# Side-chain substitutions in a nanobody against a *Pseudoalteromonas* isomerase

The chosen site on 5-carboxymethyl-2-hydroxymuconate Delta-isomerase from *Pseudoalteromonas* poses a problem of mixed chemistry. Its largely helical surface sets nonpolar side chains among glutamines and lysines, so a binder must cover hydrocarbon while accommodating flexible polar groups. All structures and outcomes here are computed, and none is measured in an assay.

Target sequence: MPHFILEHSANLPIETEALVSQVQQFACACGLFDPTSVKTRAVAFEHFQLGDGKQGFIHLQIHMMAGRTLEQKQMLTEGALKLLLAKVGEHFALSVHCYDLLSDIYRKN

Starting nanobody: QVQLVETGGGLVQAGGSLRLSCATSGFDFVILFMGWYRQAPGKERELVASINLVGNIEYADSVKGRFTISRDNAKNTISLEMNSLKPDDTAVYYCNIEVFLDGIEENWGQGTQVTVSS

Here is the predicted structure of the unmutated complex.
């Protein structure tokens, strides 16, 4: 059921569809999720400003059901960050955060 | 491609101990899976111990309680501590790593011989 949401500047040095595919493959391979339940998407921001002077940004949000340990979450976000760094390099501001969803208020078909 | 360097094999008497190590080097990549396999003469290669990205560990039944896999994420190394060794543990031991770079890539070490004498 996890949702992987890439928010990014419109100037990425990689095709967005390829980045989405890479994130989807990573999510399916990381060992935390049923591969059939993973949903990955991206949205580009044409207008942005960064305080650190970086060329652009990617922020990845990972929304997943509660129950994973802190260590599992750390390995997930650290792995995802390393993937993003490998794809766009150090001149982009990169960040990843995961969020616990509560099963009692989550609904899907 | 990921480079793998295996160390720690050798000859040991039954009941003894050895520590195998596998160091990875090379490119920025995500390590999805790290494992030790072994192959004895005339047998198929078998998984001995593994650890995945999020820390889940598996052991072959034949080595549970005697072997311990561990990793050092800062050094990108895995180790296999082998205690209470038996002649049946004699094999070439291979380090195996699955990485994510442009998809999933599997890499194998050249193997290190472990020989357990009675």

Numbering is sequential along each chain, without an antibody scheme. In the starting model, binder Val30 and Leu32 (CDR1), Leu53 and Val54 (CDR2), and Phe100 (CDR3) make the nonpolar contacts. The backbones of binder Phe29 and Leu101 hydrogen-bond to target Lys82 and Lys87, respectively, and binder Asp102 forms a salt bridge with Lys87. Each step modifies the running best, initially this design, and all substitutions are in the binder.

## Step 1

L32W + F100W + D102N — call: predicted to be far worse. Beforehand, binder Leu32 rests on target Phe26 and Ala29, Phe100 lies against target Gln22, Gln25, Phe26 and Leu83, and Asp102 pairs with Lys87. The variant cannot be placed reliably. The tryptophans may crowd the site, but their effect is inseparable from the charge change.

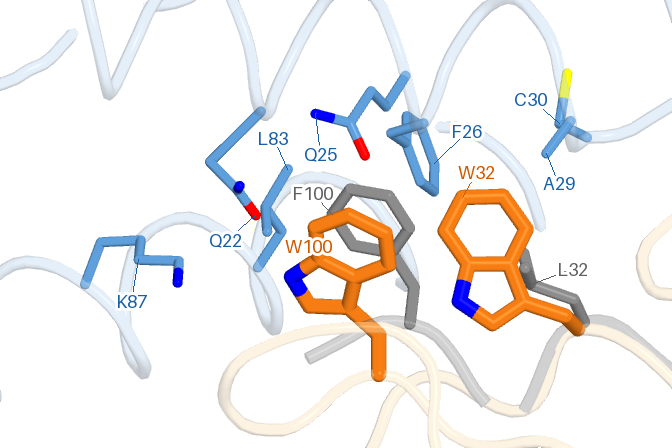
F100W and L32W near target Gln22, Gln25, Phe26, Ala29 and Leu83, with old side chains gray, new ones orange and target residues blue. Each close-up shows one of several predicted models, with close polar atoms joined by dashes; the text counts only contacts that most of the models share.

## Step 2

With V30D + L53I + F100L in place, predicted binding falls sharply. Binder Val30 originally meets target Gly79 and Lys82, and Leu53 covers target Phe26 and Cys30. No dependable arrangement replaces these contacts or those of Phe100. Burying aspartate could be costly, although the other substitutions may contribute.

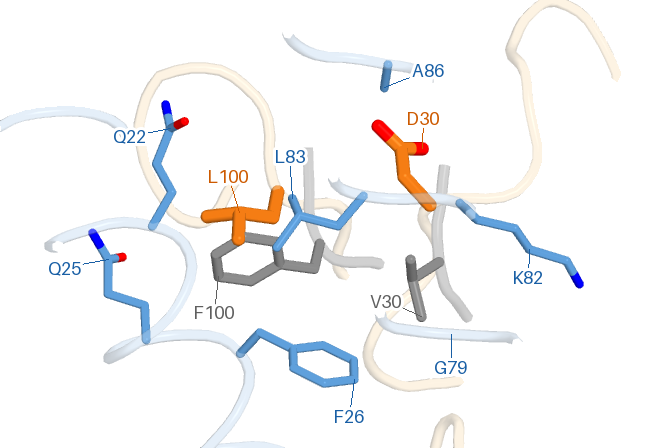
F100L and V30D with target Phe26, Gly79, Lys82 and Leu83.

## Step 3

L32P + L101I vs. the running best: much weaker in the prediction. The binding geometry becomes uncertain, including binder Leu32's contact with target Phe26 and Ala29 and Leu101's backbone bond to Lys87. Proline could distort CDR1, but neither substitution is isolated.

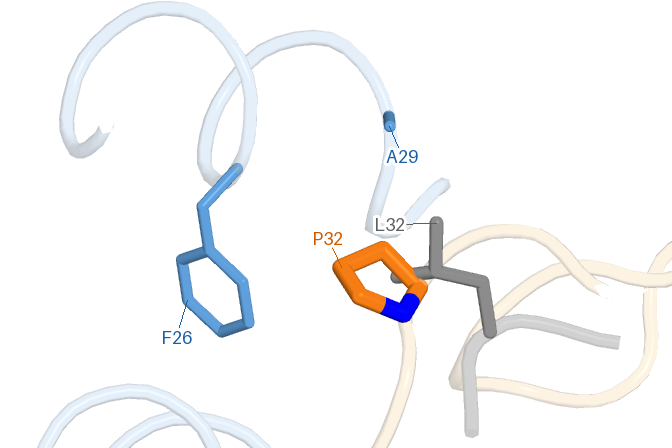
L32P beside target Phe26 and Ala29.

## Step 4

If F29E + L101T is made, the binder is expected to bind about equally well, and the running best stays. Backbone hydrogen bonds give way to marginal contacts, of binder Glu29 with target Lys82 and of Thr101 with target Gln22 and Lys87. Those bonds appear dispensable here, and the new carboxylate forms no salt bridge.

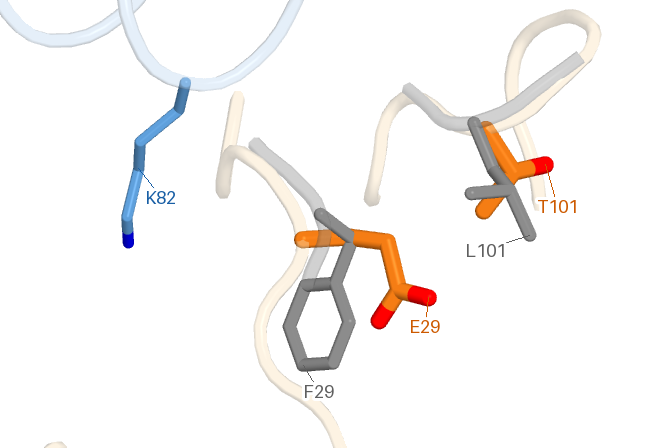
L101T and F29E, with target Lys82.

## Step 5

L53I + F100Y — call: far worse predicted binding. Both original binder residues touch target Phe26, and the variant has no well-defined placement. Isoleucine branches closer to the backbone and tyrosine adds a hydroxyl, so either might disturb the fit.

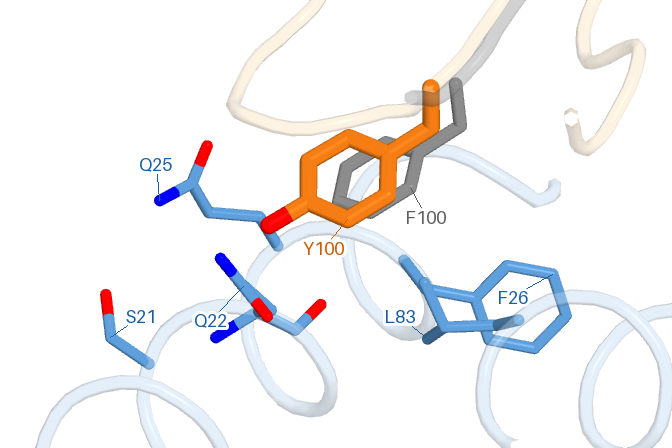
F100Y among target Ser21, Gln22, Gln25, Phe26 and Leu83.

## Step 6

With L32E in place, modelled binding drops steeply. A carboxylate replaces the binder leucine that covers target Phe26 and Ala29, and no reliable complex emerges. This lone substitution suggests that the patch cannot repay the cost of stripping water from a charge.

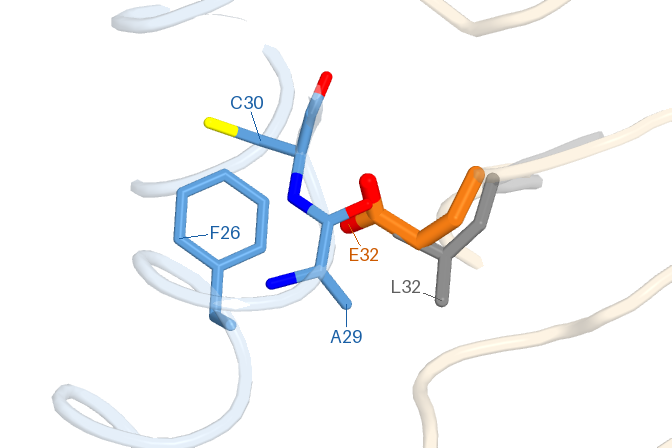
L32E next to target Phe26, Ala29 and Cys30.

## Step 7

F29Y + L53P + N56R vs. the running best: predicted to be much weaker. Originally, binder Phe29 bonds through its backbone to target Lys82, Leu53 covers Phe26 and Cys30, and Asn56 (CDR2) grazes Gln72. The new interface is unresolved. Losing leucine's nonpolar surface is a plausible but unseparated cause.

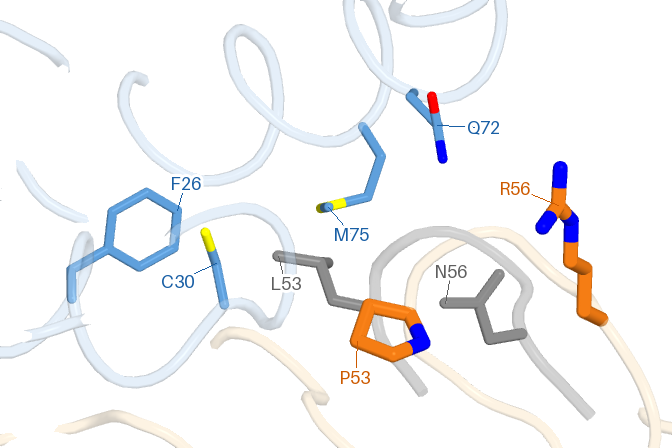
L53P and N56R near target Phe26, Cys30, Gln72 and Met75.

## Step 8

If V30I + L32F + L53M is made, the binder is expected to bind worse. The original residues cover target Phe26, Ala29, Cys30, Gly79 and Lys82, whereas their replacements cannot be positioned with confidence. All remain hydrophobic, which suggests that shape matters too.

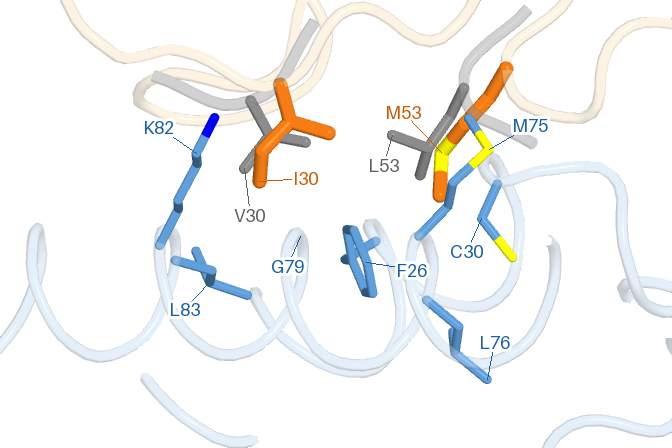
V30I and L53M with target Phe26, Cys30, Gly79 and Lys82.

## Step 9

D102N — call: no appreciable predicted difference. The salt bridge from binder Asp102 to target Lys87 becomes a hydrogen bond from asparagine, so a neutral acceptor appears sufficient. The running best keeps aspartate.

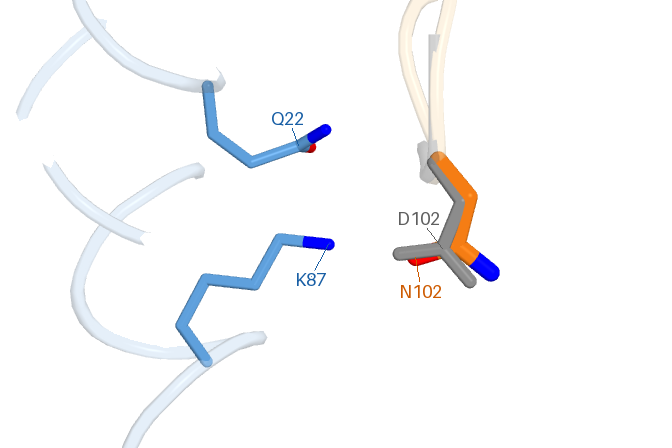
D102N with target Gln22 and Lys87.

## Step 10

With F100P + D102N in place, computed binding falls sharply, and the complex is poorly defined. Because D102N alone is neutral, proline is the likely cause. It removes the ring that meets target Phe26 and Leu83 and constrains the CDR3 backbone.

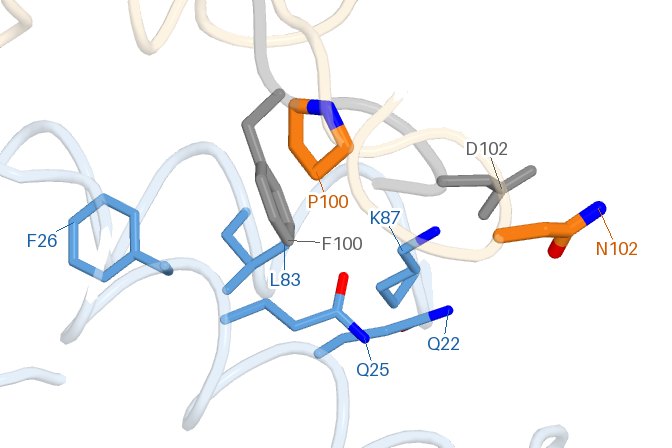
F100P and D102N near target Gln22, Gln25, Phe26, Leu83 and Lys87.

## Step 11

N56S vs. the running best: roughly equivalent in the prediction. Binder Asn56 only brushes target Gln72, and serine makes no persistent contact, while binder Val54 settles against Gln72. The position appears peripheral, and the substitution is not kept.

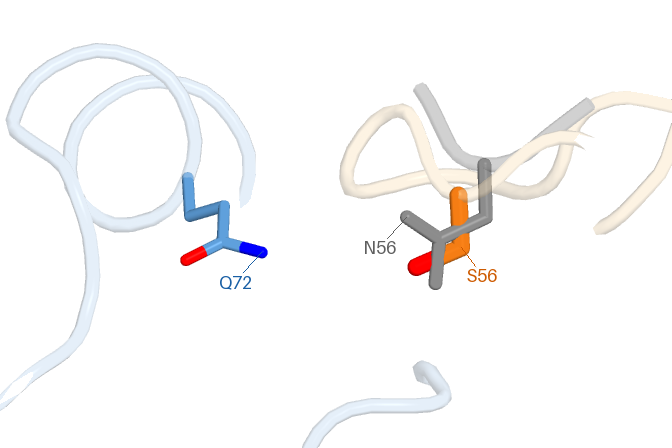
N56S near target Gln72.

## Step 12

If M34A is made, the binder is expected to bind about as well as before. Neither side chain at this CDR1 position maintains contact with the target, consistent with the neutral result. Methionine is retained.

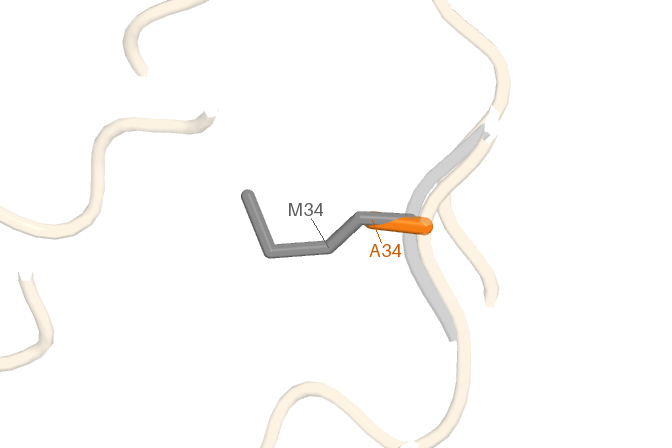
M34A, with no target residue close enough to be drawn.

## Step 13

F100L — call: better predicted binding, and the new running best. Leucine keeps the contacts with target Gln25, Phe26 and Leu83 but gives up Gln22, which now hydrogen-bonds to the backbone of binder Leu101. Binder Val54 and Asn56 engage target Gln72, while Val30 leaves Gly79. The smaller side chain may let the loops seat more comfortably. In hindsight, the loss in step 2 probably involves V30D, L53I or both.

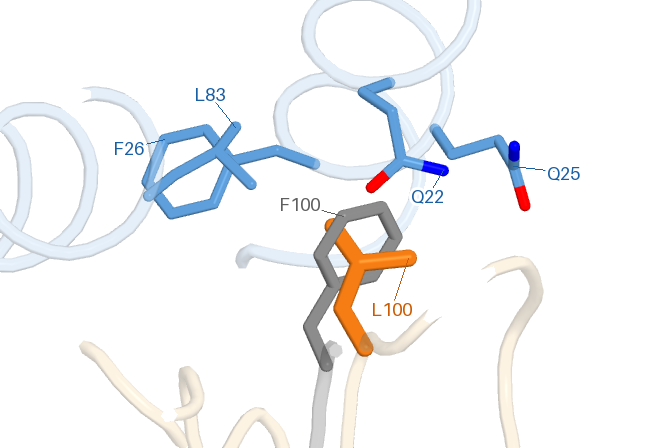
F100L among target Gln22, Gln25, Phe26 and Leu83.

## Step 14

With F29K + G103V in place, predicted binding rises, and both are carried forward. Binder Lys29 only skims target Lys82, losing the backbone bond, and Val103 (CDR3) skims Gln25 where glycine brushed Gln22 and Gln25. Binder Leu101 trades its backbone bonds to target Gln22 and Lys87 for contact with Ala86, Asp102 gains a backbone bond to Gln25, and Leu32 favors Phe26 over Ala29. The benefit may be indirect and cannot be assigned to either substitution.

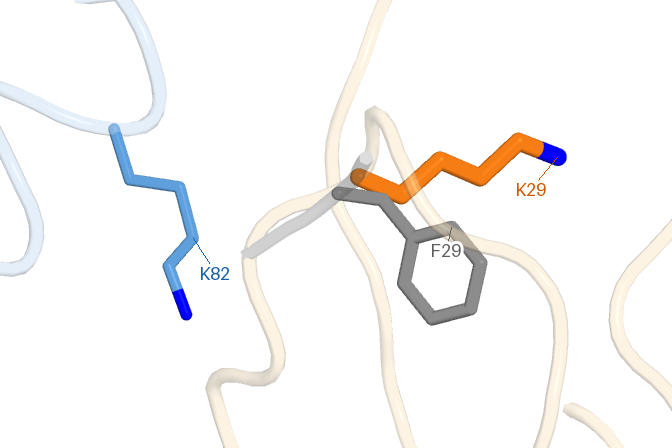
F29K beside target Lys82.

## Step 15

L100Y + D102E vs. the running best: far weaker as modelled. Binder Tyr100 retains leucine's contacts and adds hydrogen bonds to target Gln25 and the Gln22 backbone. Glu102, however, loses aspartate's salt bridge to Lys87 and backbone bond to Gln25. Binder Leu32 slips from target Phe26 to Ala29, while Val30 regains Gly79 and Leu101 its bond to Lys87. The added bonds evidently do not offset the disruption, whose source is not isolated.

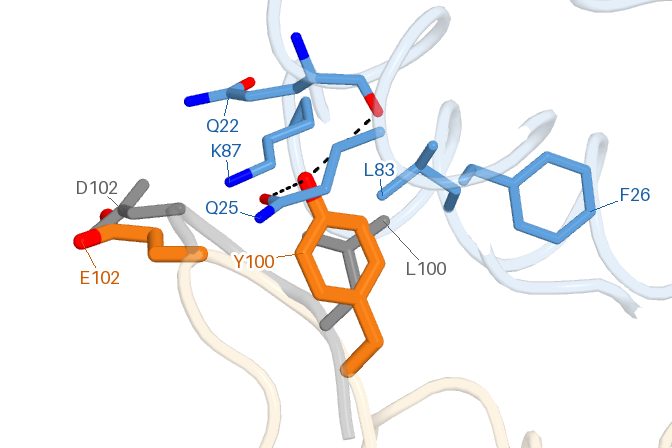
L100Y and D102E with target Gln22, Gln25, Phe26, Leu83 and Lys87.

## Step 16

If L32M + N56G + L101F is made, the binder is expected to bind better, and this becomes the running best. Binder Met32 spans target Phe26, Ala29 and Cys30, where leucine reached only Phe26. Phe101 keeps Ala86 and adds both side-chain contact and a backbone bond to Lys87. Gly56 drops asparagine's faint contacts with target Gly31 and Gln72, and binder Val54 moves from Gln72 to Leu76. Broader nonpolar coverage plausibly explains the joint gain.

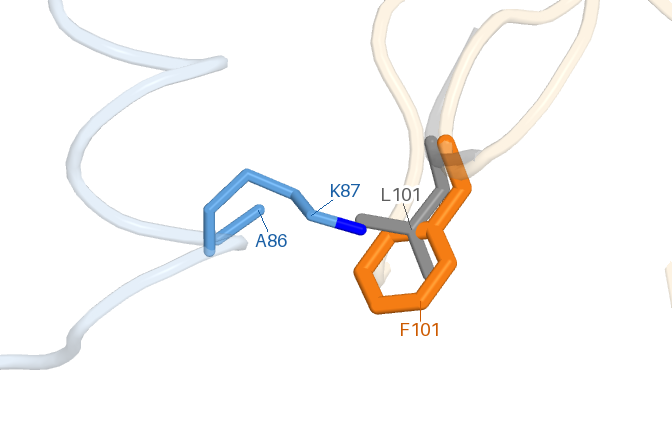
L101F beside target Ala86 and Lys87.

## Step 17

F101G + V103G — call: predicted to be worse, and not kept. Binder residue 101 loses target Ala86 and Lys87, and the backbones of Gly101 and Asp102 bond to Gln22. Residue 103 still only grazes Gln25. The Asp102 salt bridge disappears, as does binder Ile104's backbone bond to Gln25. The glycines may leave CDR3 too flexible to hold its arrangement.

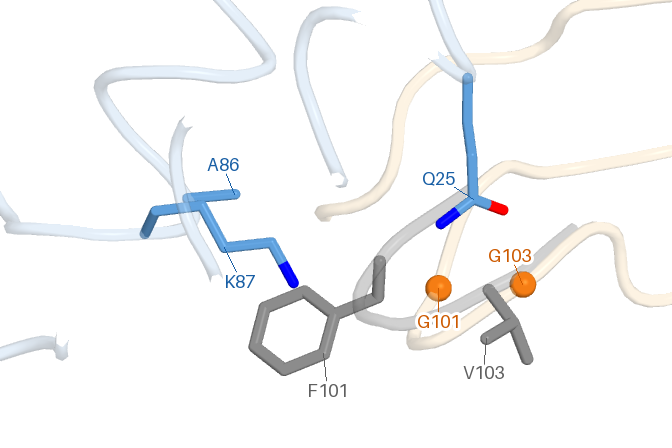
F101G and V103G near target Gln25, Ala86 and Lys87.

## Step 18

With F33R + F101I in place, predicted binding rises, and both are kept. Binder position 33 (CDR1) has no lasting target contact before or after. Ile101 preserves the backbone bond to target Lys87 but loses the ring's contacts with Ala86 and Lys87. The contacts do not explain this gain.

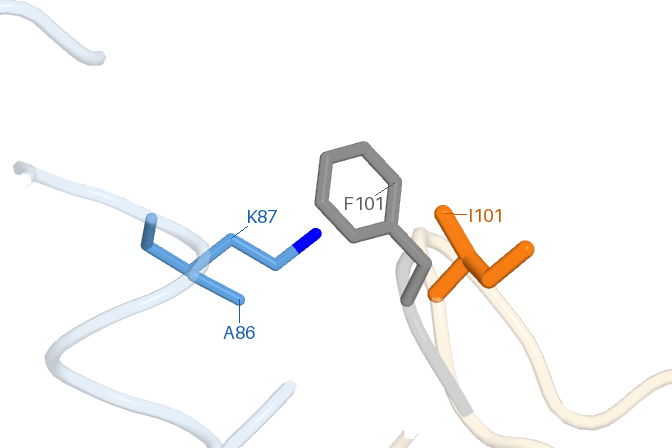
F101I beside target Ala86 and Lys87.

## What the predictions favor

The best design overall carries F29K + L32M + F33R + N56G + F100L + L101I + G103V. It has a confidently modelled interface and far better predicted binding than the start.

Final nanobody: QVQLVETGGGLVQAGGSLRLSCATSGFDKVIMRMGWYRQAPGKERELVASINLVGGIEYADSVKGRFTISRDNAKNTISLEMNSLKPDDTAVYYCNIEVLIDVIEENWGQGTQVTVSS

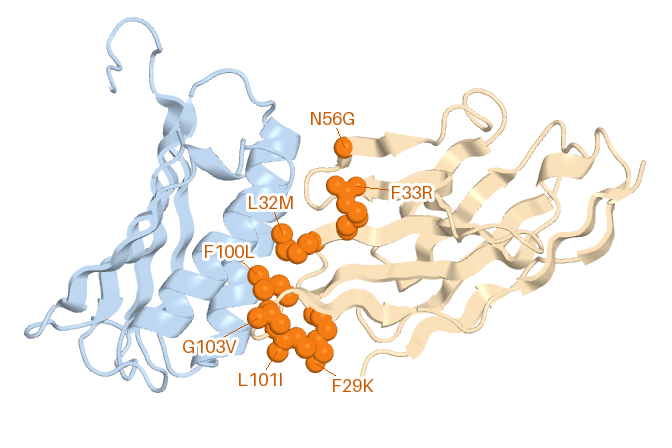
The whole final complex, with the target pale blue, the binder pale orange and side chains that differ from the start as orange spheres.

The predictions favor moderately sized, nonaromatic hydrophobic side chains around target Phe26. Binder Val30, Met32, Leu53 and Leu100 all meet that ring and together extend to target Gln25, Ala29, Cys30, Lys82 and Leu83, while binder Val54 covers target Gly31 and Leu32. Leucine in place of Phe100 is the only improvement isolated by a single substitution.

The polar rim is held mainly through the binder's backbone: Phe27 and Lys29 bond to target Lys82, Ile101 to Lys87, and Asp102 and Ile104 to Gln25. Position 102 suits a short acceptor for Lys87, with aspartate and asparagine comparable in the starting design. Positions 29, 34 and 56 appear more permissive.

The clearest features to avoid are a negative charge at binder position 32 and proline at 100. Combinations that put larger aromatics at 32 or 100, replace Val30 or Leu53, lengthen Asp102, or place glycine at both 101 and 103 also fare poorly in the predictions, although the individual contributions remain unresolved.